Engineer: The target is a bacterial Kazal-like domain-containing protein: MKIIILTITTLLLLSCSESSSCVDESLVEQNKACTKEYRPVCGCDGVTYGNNCLAEGAGVTLWTEGSCN

The starting binder is an antibody Fv: VH: EVQLVQSGAEVKKPGASVKVSCKASGYTFTDYPIHWVRQAPGQGLEWIGGIIPIFQIIKYRQKFQGRVTMTADTSTSTVYMELSSLRSEDTAVYYCAREDIPRIGAVSSAGFDVWGQGTLVTVSS VL: DVQVTQSPSSLSASVGDRVTITCRSSQSLLRDFGKNSLSWYLHKPGKAPQLLIYEASNRFSGVPDRFSGSGSGTDFTLTISSLQPEDFATYYCMQSDLGRATFGQGTKVEIK

Structure prediction before any mutation:
Amino acid sequence: MKIIILTITTLLLLSCSESSSCVDESLVEQNKACTKEYRPVCGCDGVTYGNNCLAEGAGVTLWTEGSCN
Amino acid sequence: EVQLVQSGAEVKKPGASVKVSCKASGYTFTDYPIHWVRQAPGQGLEWIGGIIPIFQIIKYRQKFQGRVTMTADTSTSTVYMELSSLRSEDTAVYYCAREDIPRIGAVSSAGFDVWGQGTLVTVSS
Amino acid sequence: DVQVTQSPSSLSASVGDRVTITCRSSQSLLRDFGKNSLSWYLHKPGKAPQLLIYEASNRFSGVPDRFSGSGSGTDFTLTISSLQPEDFATYYCMQSDLGRATFGQGTKVEIK
Repeated sequence: MKIIILTITTLLLLSCSESSSCVDESLVEQNKACTKEYRPVCGCDGVTYGNNCLAEGAGVTLWTEGSCN
Repeated sequence: EVQLVQSGAEVKKPGASVKVSCKASGYTFTDYPIHWVRQAPGQGLEWIGGIIPIFQIIKYRQKFQGRVTMTADTSTSTVYMELSSLRSEDTAVYYCAREDIPRIGAVSSAGFDVWGQGTLVTVSS
Repeated sequence: DVQVTQSPSSLSASVGDRVTITCRSSQSLLRDFGKNSLSWYLHKPGKAPQLLIYEASNRFSGVPDRFSGSGSGTDFTLTISSLQPEDFATYYCMQSDLGRATFGQGTKVEIK
């Protein structure tokens, strides 16, 4: 039971840290209608996106507010 | 084919201004930043400034602040750089360059992958 | 502002030589998840600069595999494993971040 929980947690963390796991191609939305507001987010892929909508459209699964700097 | 095509060579006197154009084609203009870089005779590459058209974000090297103005016309896919109060040391070849991005919507850099042909600006008395 | 400094300023080499150029940044260029915002360019007189390496170590499309980039944080290296006649040029590193960029002063690679 405890080993299975630790394995799941470790796998999820590793999944978020890997570029292919962070960016899910099935979530990519070509021509996604986003605002032109510049409110940058840092994707889990280490890429700064112009806003959260653009990160979502690129298939990014997790991000934080602000640029990656 | 992705291309950046610049306006022709200019000869100016000290104190004048110059406006150089850079027309983009073969890609979605607003998706990529464009930068201006110059090289004076016998000198290295010098970054002047950059523009992110979709967000209307403009950055200048501090040295040029107050003398340079960059604008973008999204309807013609063209970036302009205007440099005022010209001096002899502004004699250079001026390049525009596209900054590649890892994904559409990104502002992070994957380098300057496409360059214009360069525009010689000569400032002489 | 971030500053980048190249070494050496110039060097003389023969065809077939291994060439190493270094670039040092005044601030760490390392981003989350191990990416570095550093690129390398080749520049010849009368031509536009050409991208060689991006994100410190990724070869740009069409760049021969004799070119390689390495390093992380503040210290970076461009290596040409076997210099070819077309490689005599000036090489630049460049830091970039959120619409800003800074070039190193350049390294001229001359024929011996």

How does it sit?

Analyst: Every structure and binding effect here is computed rather than measured. Numbering is sequential along each chain, with HC and LC marking the binder's heavy and light chains.

In CDR-H3, HC G105 and V107 form backbone hydrogen bonds with target G50 and T48, while HC R103 makes a salt bridge with target D45. In CDR-H2, HC F55 and I57 rest against target Y38. CDR-L1 lies across target C44 to G46.

Engineer: How would binding shift with HC I54F?

Analyst: It is predicted to strengthen greatly. Isoleucine only grazes target K36, whereas phenylalanine packs against both T35 and K36, suggesting that the larger ring reaches this loop better. LC D32 also gains contacts with target C68 and N69, and LC K35 with target G46. This variant becomes the reference, the best design so far, on which trials build.

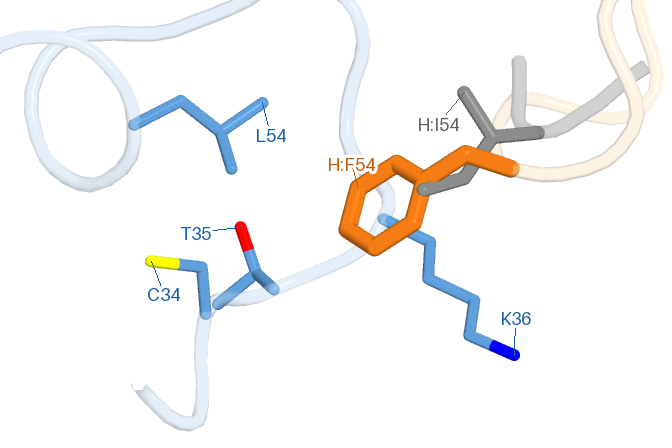
HC I54F, with the old side chain gray, the new one orange, and target T35, K36 and L54 blue. Only one of the repeated predictions is pictured each time, with dashes for its possible hydrogen bonds; only those that persist from model to model count as bonds in the text.

Engineer: Gain, loss or no change from HC A106W?

Analyst: A large predicted loss. Alanine sits against Y49 in a target strand, and the tryptophan variant has no reliable pose. There is probably too little room for so large a ring.

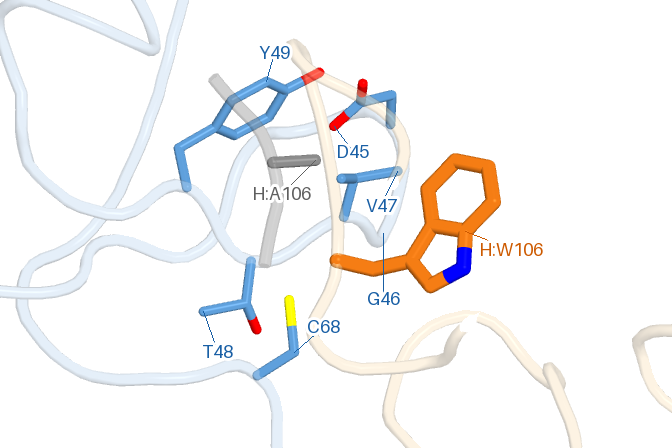
HC A106W overlaid on the reference pose, near target V47, T48 and Y49.

Engineer: Is HC F55P bad news for binding?

Analyst: Yes, predicted binding suffers badly. Phenylalanine covers target K36, E37, Y38, G50 and L54; with proline, the binder's placement is uncertain. Proline likely gives up much of that packing and may distort CDR-H2.

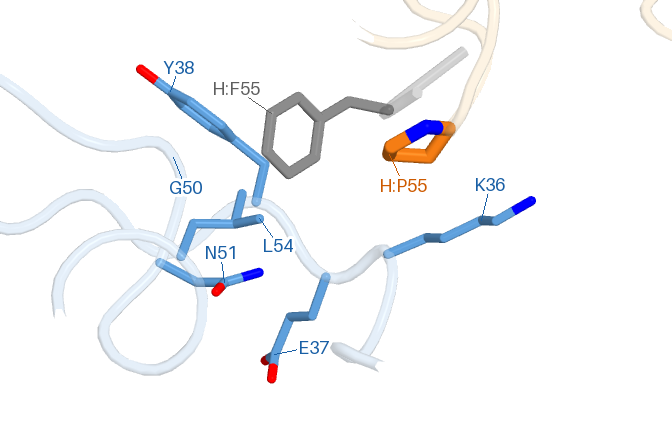
HC F55P overlaid on the reference pose, near target K36, Y38 and L54.

Engineer: State how HC F54S alters the interaction.

Analyst: The modelled interaction is greatly diminished. Packing against target T35 and K36 dwindles to a faint touch on K36. A small polar side chain seems unable to replace the ring, so HC F54 stays.

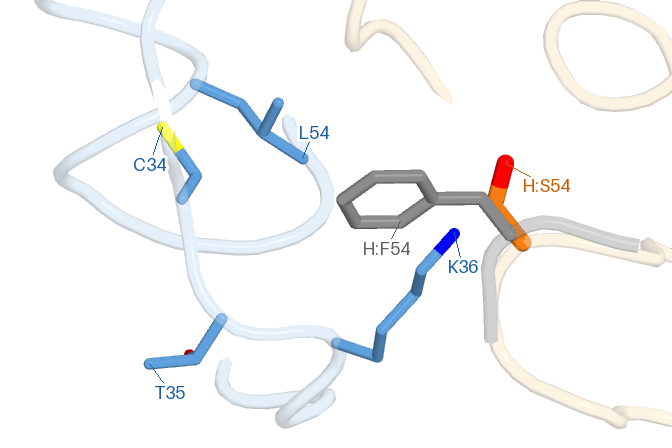
HC F54S beside target T35, K36 and L54.

Engineer: How would binding shift with HC Q56D/HC A110L/LC D32S?

Analyst: It is expected to strengthen, and all three mutations enter the reference. Neither HC position holds a stable target contact before or after. The LC aspartate packs against target C68 and N69 and hydrogen-bonds to N69, while serine only skims that area. HC F54 also loses target T35. These contacts don't explain the gain, and no single mutation can take the credit.

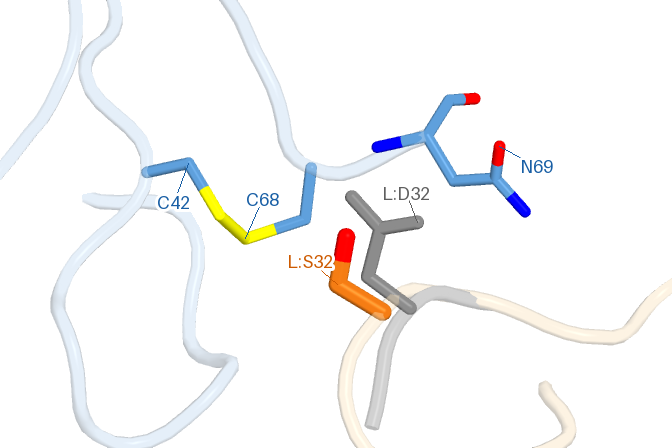
LC D32S beside target C42, C68 and N69.

Engineer: Gain, loss or no change from HC I104L?

Analyst: Essentially no predicted change, so the reference keeps isoleucine. Both similarly sized hydrophobic side chains merely brush target Y49, L54 and A58, which probably leaves little to distinguish them.

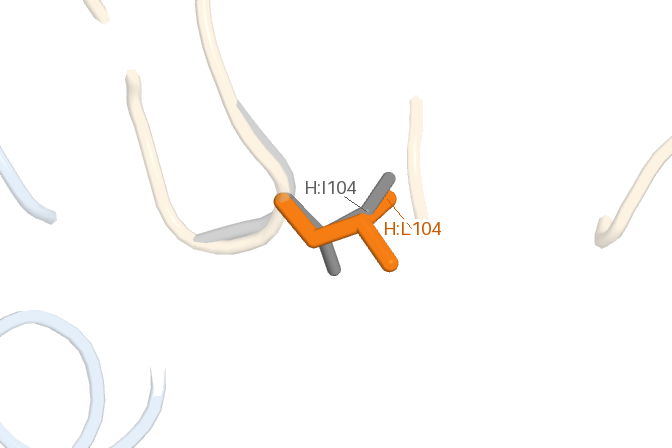
HC I104L, with no target residue close enough to draw.

Engineer: Does HC G105W/LC S32N spell trouble for binding?

Analyst: Yes, predicted binding falls sharply. Tryptophan keeps glycine's backbone bond to target G50 and adds packing against Q30, L54, G57 and A58. Asparagine engages target C42, C68 and N69 more closely than serine does. Although HC F55 loses target E37, contacts mostly grow, so they don't account for the drop.

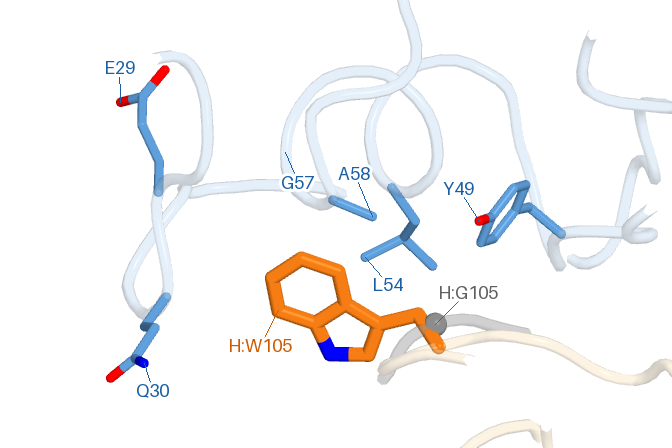
HC G105W beside target Q30, L54, G57 and A58.

Engineer: How does HC F55P/R103K alter the interaction?

Analyst: It is much weaker in the prediction, with no dependable pose. In the reference, arginine packs against target V23 and Y49, hydrogen-bonds to Y49 and pairs with D45. Lysine keeps the charge but lacks arginine's flat, branched tip. Since the proline is very damaging alone, lysine's own effect is unknown.

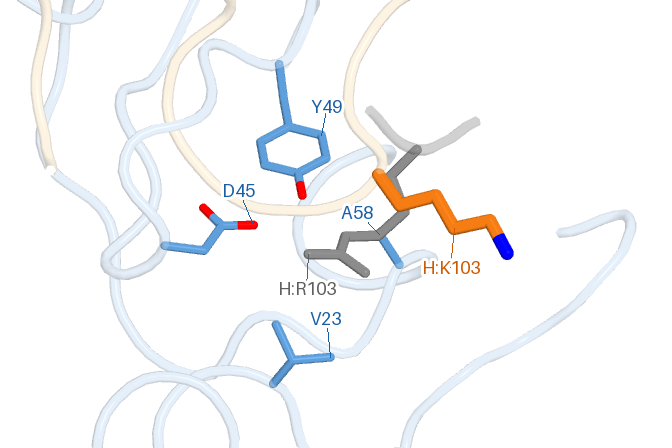
HC R103K overlaid on the reference pose, near target V23, D45 and Y49.

Engineer: How would binding respond to HC F55Q/HC R103I/LC L30F?

Analyst: It is predicted to weaken greatly, and no trustworthy pose emerges. Glutamine brings a polar group to the patch around target Y38, and isoleucine cannot form a salt bridge with target D45. Either could hurt. LC L30 only grazes target N69 beforehand, but its replacement cannot be ruled out as a cause.

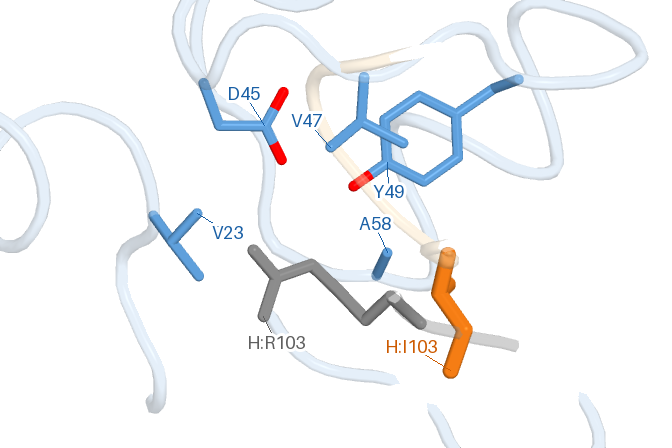
HC R103I overlaid on the reference pose, near target V23, D45 and Y49.

Engineer: Gain, loss or no change from HC F54L/HC A106V/LC R31Y?

Analyst: A large computed loss, with the new contacts uncertain. In the reference, HC F54 meets target K36 and L54, HC A106 meets target Y49, and LC R31 skims target C68 and N69. Leucine may fill less space than the ring, or branched valine may crowd the strand, but this trial cannot separate the three mutations.

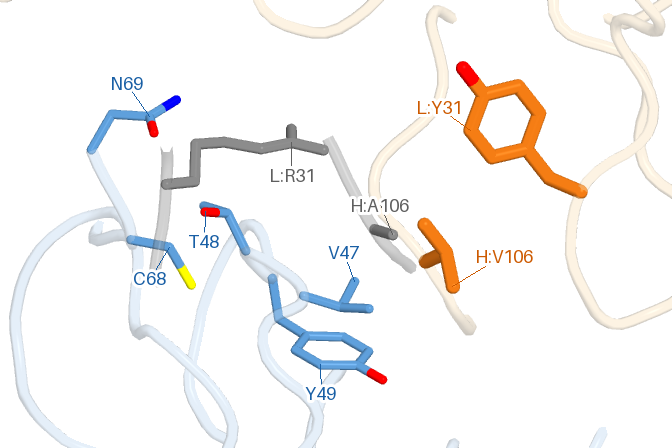
HC A106V/LC R31Y with target T48, Y49, C68 and N69.

Engineer: Is HC P102K bad news for binding?

Analyst: Yes, modelled binding drops steeply. Proline and lysine both lie against target V47, so contacts offer no explanation. Proline's restricted backbone may help hold CDR-H3 in shape.

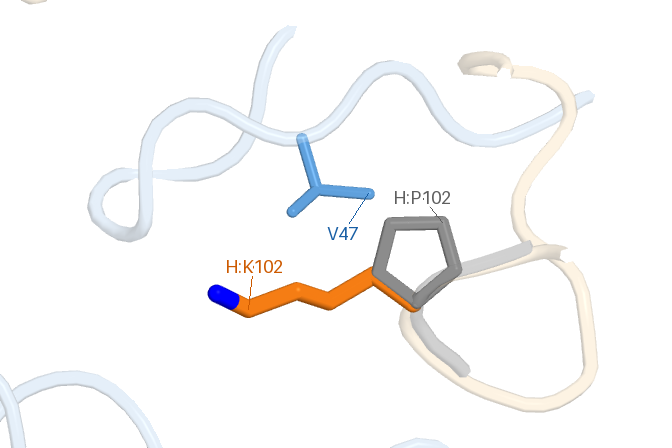
HC P102K beside target V47.

Engineer: State what HC R103Y/S108G does to the interaction.

Analyst: The predicted interaction is greatly diminished. Tyrosine packs against target Y49 and A58 but gives up arginine's salt bridge to D45 and hydrogen bond to Y49. Glycine loses serine's hydrogen bond to the target T48 backbone. Either position's lost polar contacts could be responsible.

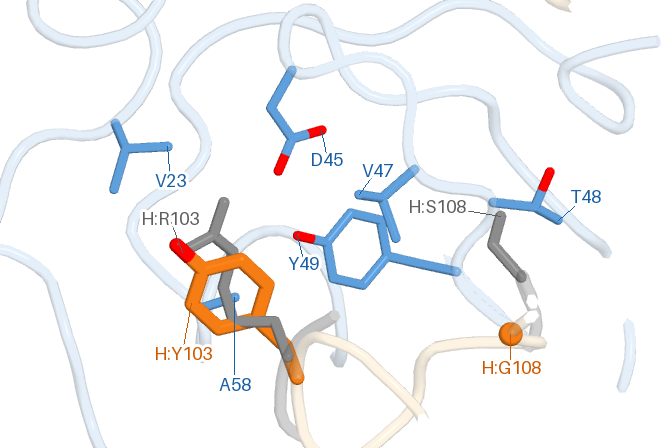
HC R103Y/S108G with target D45, T48, Y49 and A58.

Engineer: How would binding shift with HC S108R?

Analyst: It is expected to weaken severely. Arginine leans on target V47 but drops the hydrogen bond to T48. HC V107 also loses target Y38, although LC L98 gains it. A short side chain with a hydroxyl appears better suited to this strand.

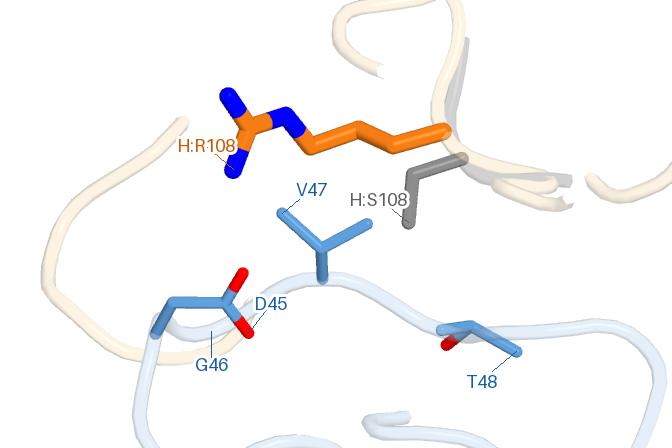
HC S108R beside target V47 and T48.

Engineer: Gain, loss or no change from HC F54Q/LC R31T/LC K35Q?

Analyst: A large predicted loss, and the pose moves. HC Q54 only brushes target K36 and L54, where the ring packs, and LC Q35 loses lysine's hydrogen bond to the target D45 backbone. New contacts from LC T31 to target C68 and from LC D97 to target N69 apparently don't compensate. That fits the result for HC F54S without isolating a cause.

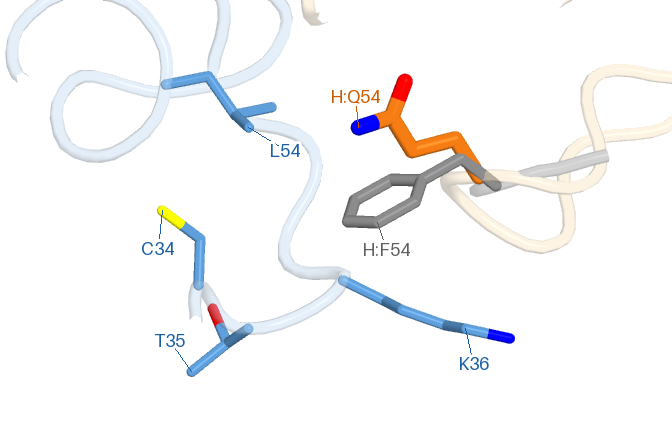
HC F54Q beside target T35, K36 and L54.

Engineer: Does HC G105V/V107Y spell trouble for binding?

Analyst: Yes, predicted binding suffers heavily, and the binder cannot be placed reliably. The original residues bond backbone to backbone with target G50 and T48, and HC V107 also packs against target Y38 and T48. Extra bulk at either position might disrupt that close approach.

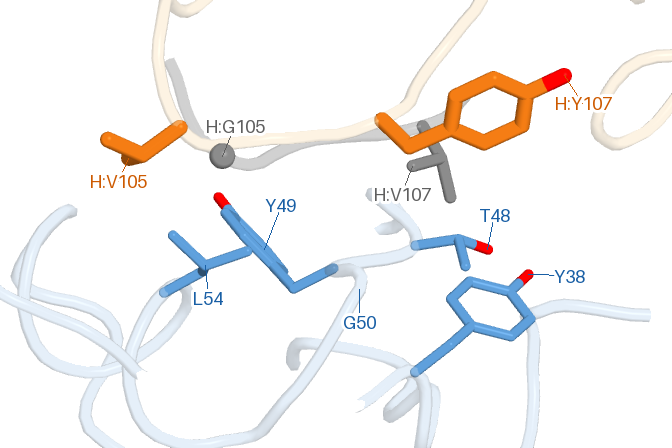
HC G105V/V107Y with target Y38, T48 and G50.

Engineer: How does HC F55L/I57V alter the interaction?

Analyst: The modelled interaction is enhanced, and both mutations join the reference. Leucine keeps the ring's contacts except target E37, and valine, like isoleucine, meets target Y38. The backbones of HC P53 and D56 now hydrogen-bond to target K36, while HC F54 stops packing against it. Smaller hydrophobic side chains may let CDR-H2 settle closer, though neither mutation is tested alone.

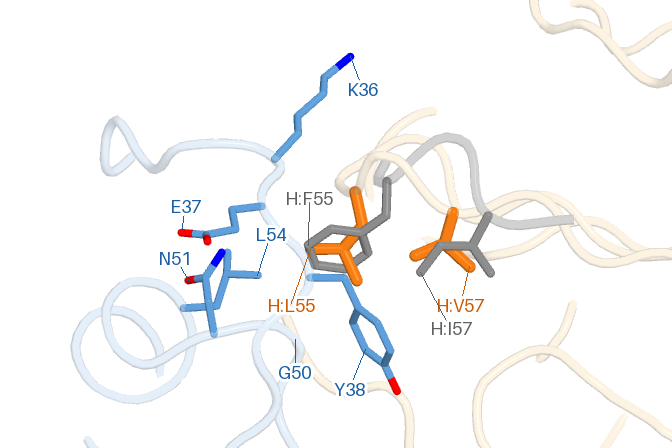
HC F55L/I57V with target K36, E37, Y38 and L54.

Engineer: How would binding shift with HC P102F/LC F33Y?

Analyst: It is predicted to weaken greatly, leaving no convincing pose. In the reference, proline contacts target V47 and phenylalanine lies against target C44 and G46. Losing proline may loosen CDR-H3, as suspected for HC P102K, or tyrosine's added hydroxyl may fit poorly.

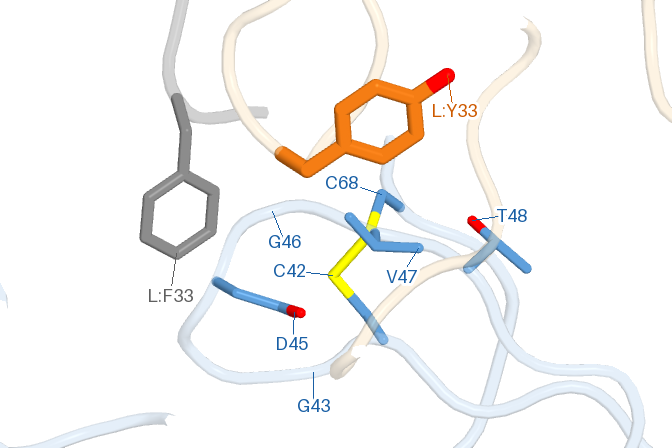
LC F33Y overlaid on the reference pose, near target G43, D45 and G46.

Engineer: Which design ranks best overall?

Analyst: The one carrying HC I54F/F55L/Q56D/I57V/A110L and LC D32S, predicted to bind far better than the start and modelled with confidence: VH: EVQLVQSGAEVKKPGASVKVSCKASGYTFTDYPIHWVRQAPGQGLEWIGGIIPFLDVIKYRQKFQGRVTMTADTSTSTVYMELSSLRSEDTAVYYCAREDIPRIGAVSSLGFDVWGQGTLVTVSS VL: DVQVTQSPSSLSASVGDRVTITCRSSQSLLRSFGKNSLSWYLHKPGKAPQLLIYEASNRFSGVPDRFSGSGSGTDFTLTISSLQPEDFATYYCMQSDLGRATFGQGTKVEIK

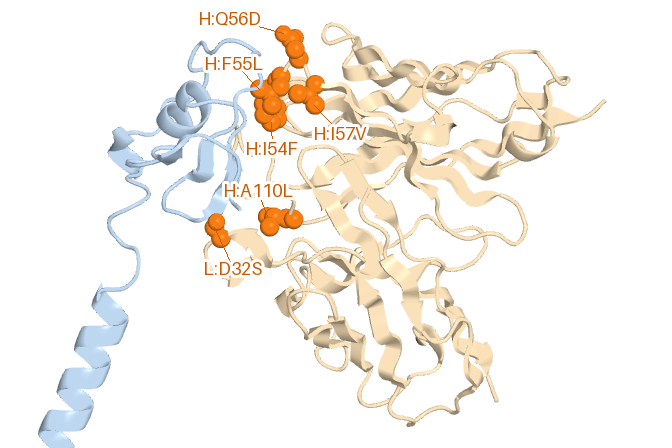
The final complex, with the target pale blue, the binder pale orange and side chains that differ from the start as orange spheres.

Engineer: What does this target want from a binder?

Analyst: The predictions favor a CDR-H3 fitted closely along target V47 to G50: proline at HC 102, small residues at HC 105 and 106, valine at HC 107, and serine at HC 108 to bond with the target T48 backbone. Arginine at HC 103 suits target D45 and Y49.

In CDR-H2, they favor phenylalanine at HC 54 and moderately sized hydrophobic residues at HC 55 and 57 against target Y38, with backbone bonds to target K36. LC F33 covers target C44 and G46.

They argue against polar replacements at HC 54, proline at HC 55, removing HC P102, and bulky side chains at HC 106 or 108. Extra contacts alone do not ensure better predicted binding.